# Side-chain replacements in a minibinder against a DUF1642 protein

The target was the DUF1642 domain-containing protein from Tetragenococcus halophilus.

Target sequence: MMDKQELLGKIEAEKRGREDSPGVKDGMDFCKFLIKRHLDEPEKPEIPKFVADWIRGFRILDVTDLDIIGLYFSKEIEKKCEQWITDNFNDFIKALVNGYTEKAPVWIVKAPYDRYFGGFLEKGQHAEINFSHINRDNAQKFEDKEKAEAAATLIDGTVEEWSE

Starting binder sequence: MKKKNKKRTKKQRIILAAIRYLLSILLDYIVKAVNEEDLSPEEIEDMKDLYKVYKELKKKYKKM

Here is the predicted structure of the unmutated complex.
Amino acid sequence: MMDKQELLGKIEAEKRGREDSPGVKDGMDFCKFLIKRHLDEPEKPEIPKFVADWIRGFRILDVTDLDIIGLYFSKEIEKKCEQWITDNFNDFIKALVNGYTEKAPVWIVKAPYDRYFGGFLEKGQHAEINFSHINRDNAQKFEDKEKAEAAATLIDGTVEEWSE
Amino acid sequence: MKKKNKKRTKKQRIILAAIRYLLSILLDYIVKAVNEEDLSPEEIEDMKDLYKVYKELKKKYKKM
């Protein structure tokens, strides 16, 4: 595995060869090229699907990775993406540079009146079974979408994707 | 329909040099996060501040 001093030296040497290149976009692409060229085992983090979707949306528009980071810095980003990136900034950077894998989605059930299904405490209780929670974080998580849909049918709710 | 390269003014060259310098620092942070060790909250805040200056200088250069 290449140590940091060797990588930094190679980055500096390649930057000098591109000193007259126009545009800031080229500098970020150059950094990605050097990192990928000189790494044996790049670390690819697992990231939530909603973060992956957010990154993909801007890459389709040819926004550079540095400018994608800039959208986060300027808070031009949805709250749940912002929160995840704040809590996992280093993984966000690694995902942009090295690539990533997407975490399999889990499912929650939204109940009527802005509440969330929290599970069954005991058989035979009424349909809400103890939740009505405004707090989405406390919703029961389902790995199997069909089970979430069955619960939604029982309580006249809807299935939503949950990402951490 | 590309324009031929024209000579940059001294002021344009100075601003472009500053942009390249800021970019190199931002890239150093990215390299650190990827291959060395996680950035600290302080380093992330520095990155944010440097990015703001970088964007302001790009905007100024574009208006020239």

All structures and binding outcomes described here were computed, and none was measured.

## L39W and K58W

In the starting design, the first parent, binder loop residue L39 lay against target F89 and formed a backbone hydrogen bond with target N90. K58, on binder helix 2, touched target V24. Replacing both with tryptophan gave a large predicted loss, and the parent was kept. The mutant could not be placed reliably, so crowding by the bulky rings was only a possible cause.

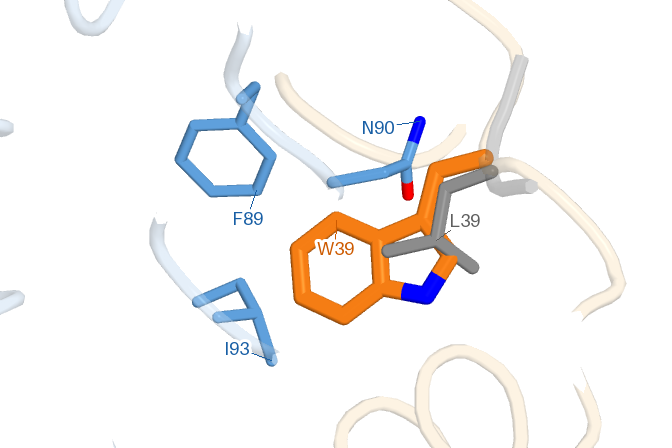
L39W, with the old side chain in gray, the new one in orange and target F89, N90 and I93 in blue. Here and below, any dashes link polar atoms that lie close in one sampled model; the description keeps to bonds found in a majority of the models.

## E36D and K48V

E36, on binder helix 1, grazed target K4, while K48, on helix 2, rested on target F73. The mutant came out far behind in the prediction and had no dependable pose. Valine may have been too short to cover the aromatic ring, and both new residues tend to favor helices less.

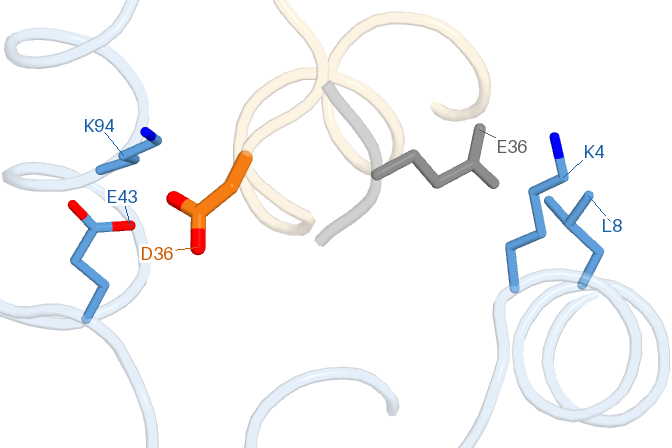
E36D laid onto the parent's pose, near target K4, L8 and K94.

## I30R and A33D

On helix 1, I30 contacted target M28 and I93, and A33 also met I93. This mutant scored far below the parent in silico. No clear binding mode emerged, plausibly because charged groups are costly to bury against a nonpolar surface.

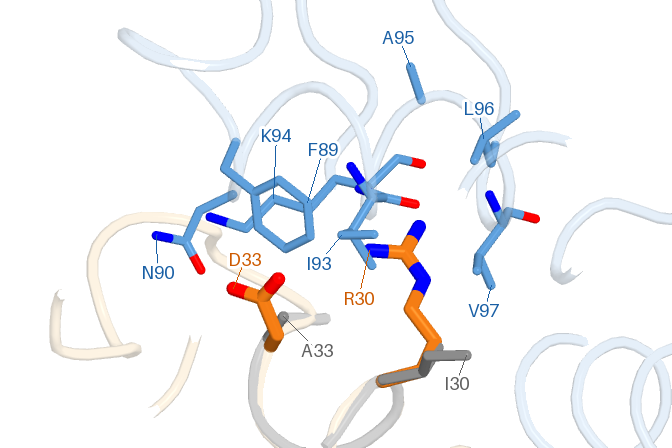
I30R and A33D laid onto the parent's pose, near target F89, I93 and V97.

## L27E and L39H

L27, on helix 1, touched target C31, and L39 joined the loop to target F89 and N90. The mutant was expected to be a much weaker binder. Its placement was uncertain, and although both replacements removed nonpolar leucines, their effects could not be separated.

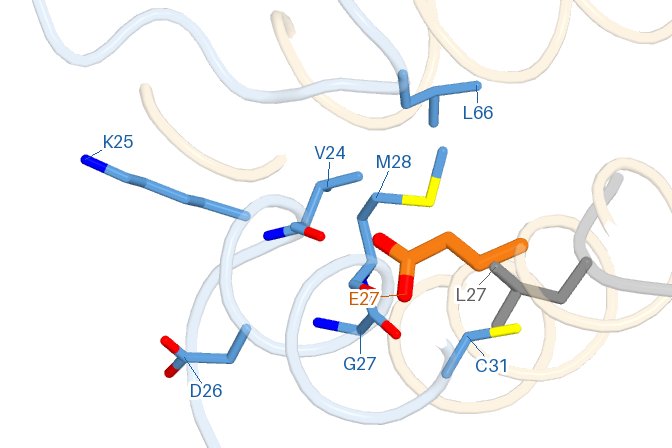
L27E laid onto the parent's pose, near target M28, C31 and L66.

## M47F and K52L

On helix 2, M47 sat among target I69, F73 and F89, whereas K52 had no lasting contact. The mutant outperformed the parent in silico and took its place.

F47 kept methionine's partners and also reached target L66, while L52 brushed target S74. Nearby, binder K55 gained a hydrogen bond to target S74 and a salt bridge to target E76. A phenyl ring plausibly suited this aromatic, nonpolar patch, but the gain belonged to the pair.

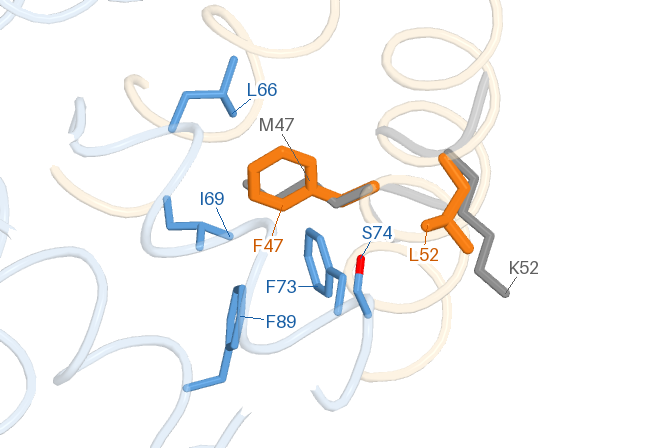
M47F and K52L with target L66, I69, F73, S74 and F89.

## L27E and K58R

In the new parent, L27 no longer had a steady partner, and K58 only skimmed target D67. The replacements brought a predicted gain, and this mutant became the parent.

R58 formed a salt bridge with D67, and binder I30 picked up target L66. Arginine's long reach toward the carboxylate may have helped. E27 made no persistent contact. Its acceptance here suggested that the earlier loss with L27E came from L39H, or from removing a contact that L27 then still had.

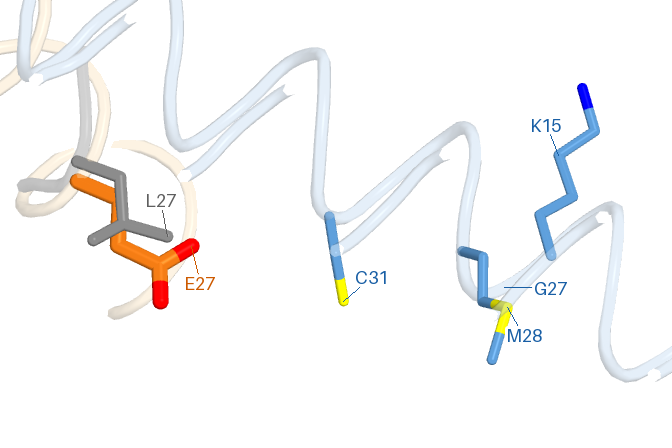
L27E with target K15, G27, M28 and C31.

## L39N and I44F

L39 now held target N90 through its backbone alone, and I44, on helix 2, leaned on target F89. The mutant underperformed by a wide margin in silico and was dropped.

N39 touched and hydrogen-bonded to N90, and F44 met target F73, F89 and I93. The pose shifted, however. Binder E37 and P41 found new partners, but D38 lost target N90 and its salt bridge to target K94, and F47 lost F89. The added contacts apparently did not make up for those displaced.

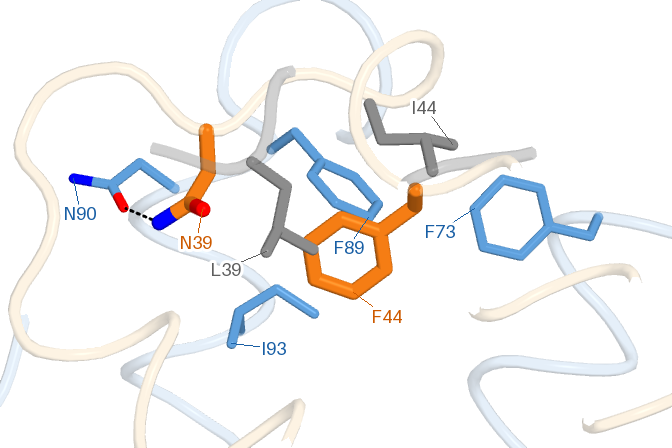
I44F and L39N with target F73, F89, N90 and I93, the parent laid onto the new pose.

## L23K and F47M

L23, on helix 1, grazed target L66, and F47 lay against target L66, I69, F73 and F89. The prediction was essentially unchanged, so the parent stayed. K23 still brushed L66, while M47 gave up that residue and kept the others. Methionine thus seemed adequate, a caution against crediting the earlier gain to phenylalanine alone.

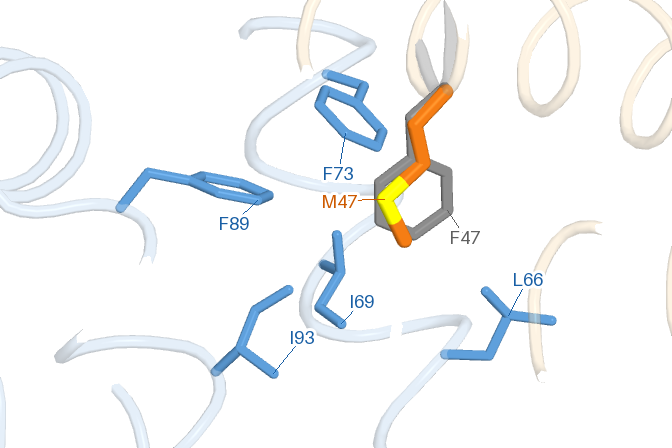
F47M with target L66, I69, F73 and F89.

## I30E and I44Y

Binder I30 nestled against target L66 and I69, and I44 against target F89. A large predicted loss followed their replacement, leaving no trustworthy pose. Both charges tried at position 30 and both aromatic rings tried at 44 had now accompanied losses, suggesting a preference for aliphatic side chains, though none was tested alone.

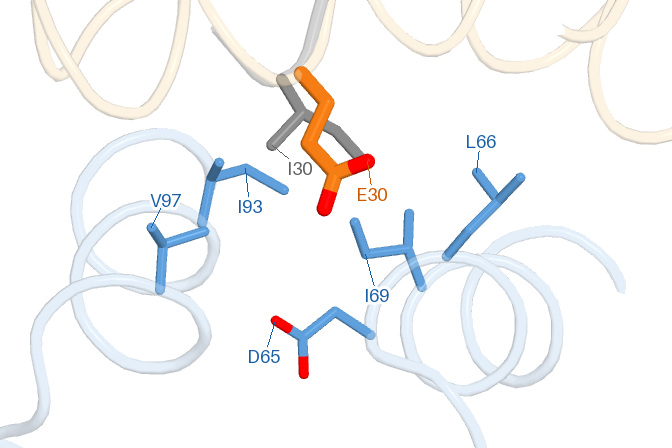
I30E laid onto the parent's pose, near target L66, I69 and I93.

## V34F and Y51S

V34, on helix 1, touched target V97. Y51, on helix 2, covered target L66, G70 and F73 and hydrogen-bonded to target D67. The mutant fell far behind in the prediction, with no settled placement. Serine probably left much of tyrosine's site empty, and phenylalanine may have been too large beside V97.

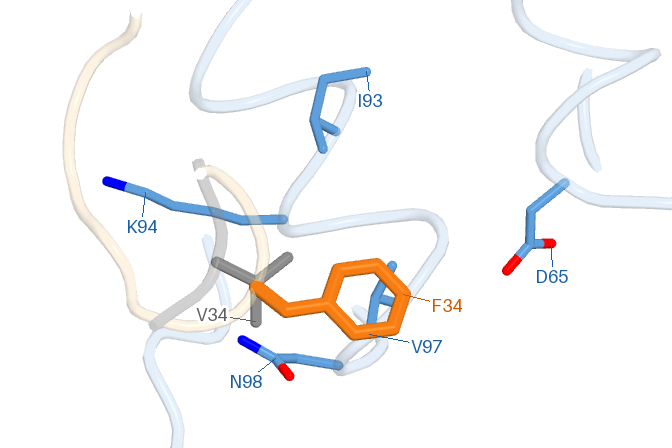
V34F laid onto the parent's pose, near target I93, V97 and N98.

## N5K and D28S

Neither N5, in a binder loop, nor D28, on helix 1, consistently touched the target. The mutant scored about level with the parent in silico and was not adopted. The new residues also lacked steady partners, which likely explained why altering their charge mattered little.

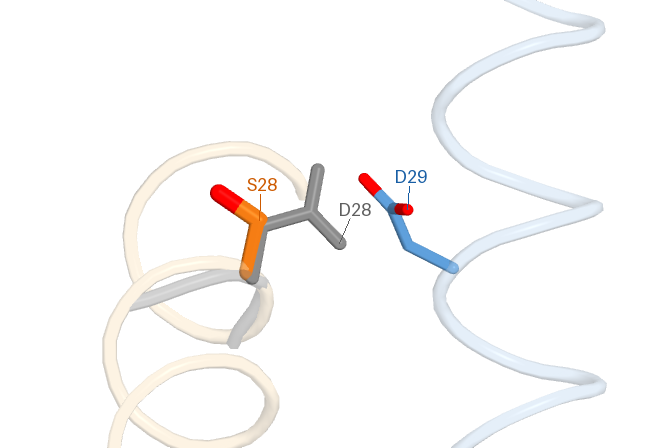
D28S with target D29, the parent laid onto the new pose.

## Y51E and K55R

Along helix 2, Y51 engaged target L66, D67, G70 and F73, and K55 bonded to target S74 and E76. The prediction was for a much weaker binder. In a different pose, E51 retained only F73, and R55 skimmed G70 and S74. Losing the ring, as with Y51S, was a likely cause, and glutamate may also have been repelled by D67.

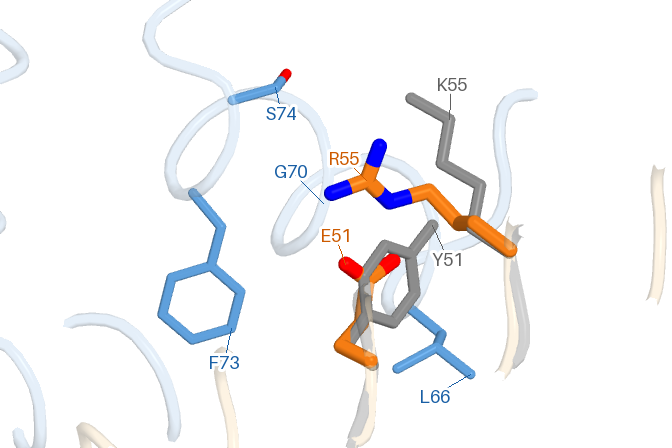
Y51E and K55R with target L66, G70, F73 and S74, the parent laid onto the new pose.

## L52D and K55R

Binder L52 lightly touched target S74, beside the links from K55 to target S74 and E76. Predicted binding hardly moved, and the parent remained. D52 had no stable contact, and R55 merely grazed target G70 and S74. Lysine's polar bonds therefore looked dispensable, pointing to Y51E as the main problem in the preceding mutant.

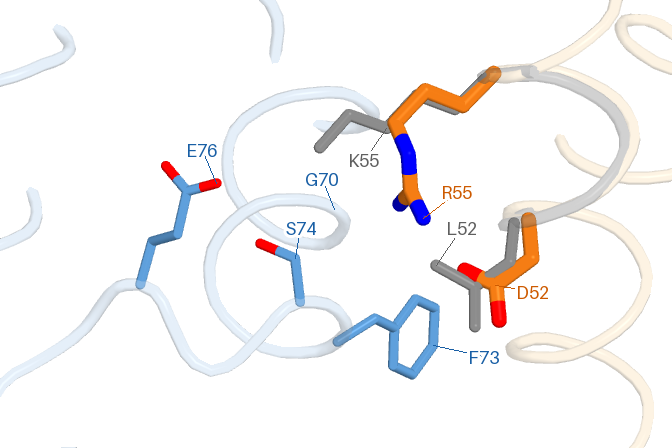
K55R and L52D with target G70, F73, S74 and E76.

## L52P and K55L

The same binder residues, L52 beside target S74 and K55 bonded to target S74 and E76, became proline and leucine. This mutant scored far below the parent in the prediction and yielded no reliable complex. Since both positions had tolerated change, proline's disruption of helix 2 was the likelier cause, although K55L could not be excluded.

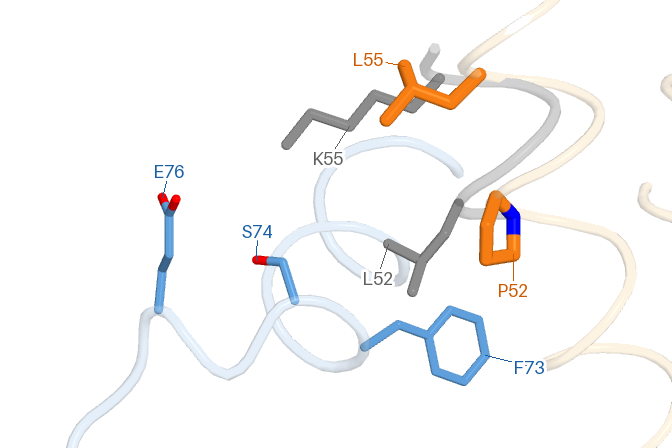
K55L and L52P with target F73, S74 and E76.

## N35H and L52A

N35, on helix 1, had no regular partner, and L52 just reached target S74. The mutant roughly tied with the parent in silico and was not carried forward. Neither new residue held a contact, and binder K55 lost its bonds to target S74 and E76, again suggesting that they contributed little.

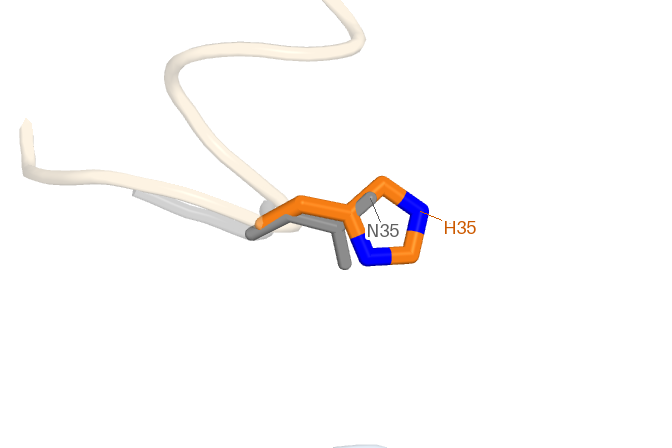
N35H, the parent laid onto the new pose, with no target residue close enough to draw.

## A33D and V34Q

On helix 1, A33 and V34 rested on target I93 and V97, respectively. Replacing them produced a large predicted loss, and no convincing pose was found. As with the earlier A33D mutant, polar groups probably suited this nonpolar face poorly.

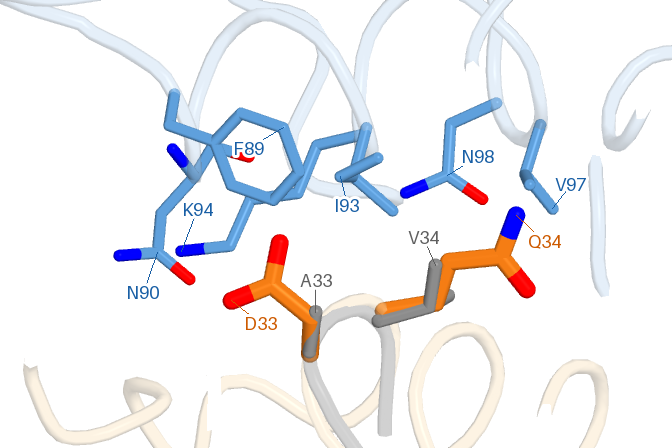
A33D and V34Q laid onto the parent's pose, near target I93, K94 and V97.

## The resulting design

The best design carried M47F, K52L, L27E and K58R. It came out far ahead of the start in the prediction, with a confidently modelled interface.

Final binder sequence: MKKKNKKRTKKQRIILAAIRYLLSILEDYIVKAVNEEDLSPEEIEDFKDLYLVYKELRKKYKKM

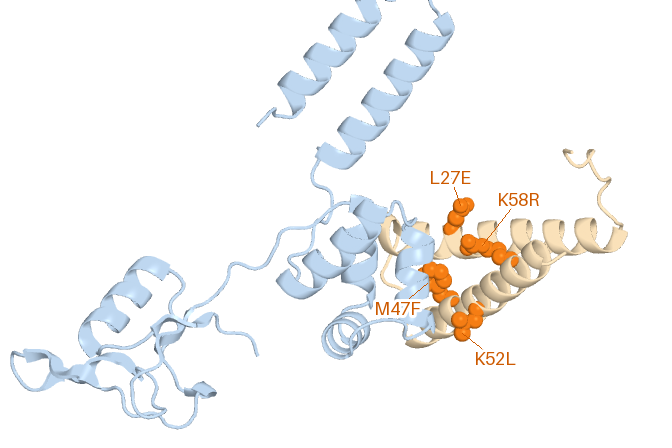
The final complex, with the target pale blue, the binder pale orange and side chains that differ from the start as orange spheres.

## What the predictions favored

The predictions favored a binder that covered the target's nonpolar surface at L66, I69, F73, F89, I93 and V97. On binder helix 1, this meant aliphatic L26 and I30 and compact A33 and V34. On helix 2, it meant isoleucine at 44, phenylalanine or methionine at 47 and especially tyrosine at 51, flanked by K48 and Y54.

Polar contacts bordered this core. Binder Y51 and R58 engaged target D67, while the loop's D38 paired with target K94 and the L39 backbone bonded to target N90. Binder positions 5, 23, 28, 35 and 52 accepted some change, and the K55 salt bridge appeared optional.

Because replacements came in pairs, the warnings remained inferences. The predictions disfavored charged or polar residues at binder positions 30, 33 and 34, aromatic rings at 34 and 44, replacing L39 or Y51, and proline within helix 2.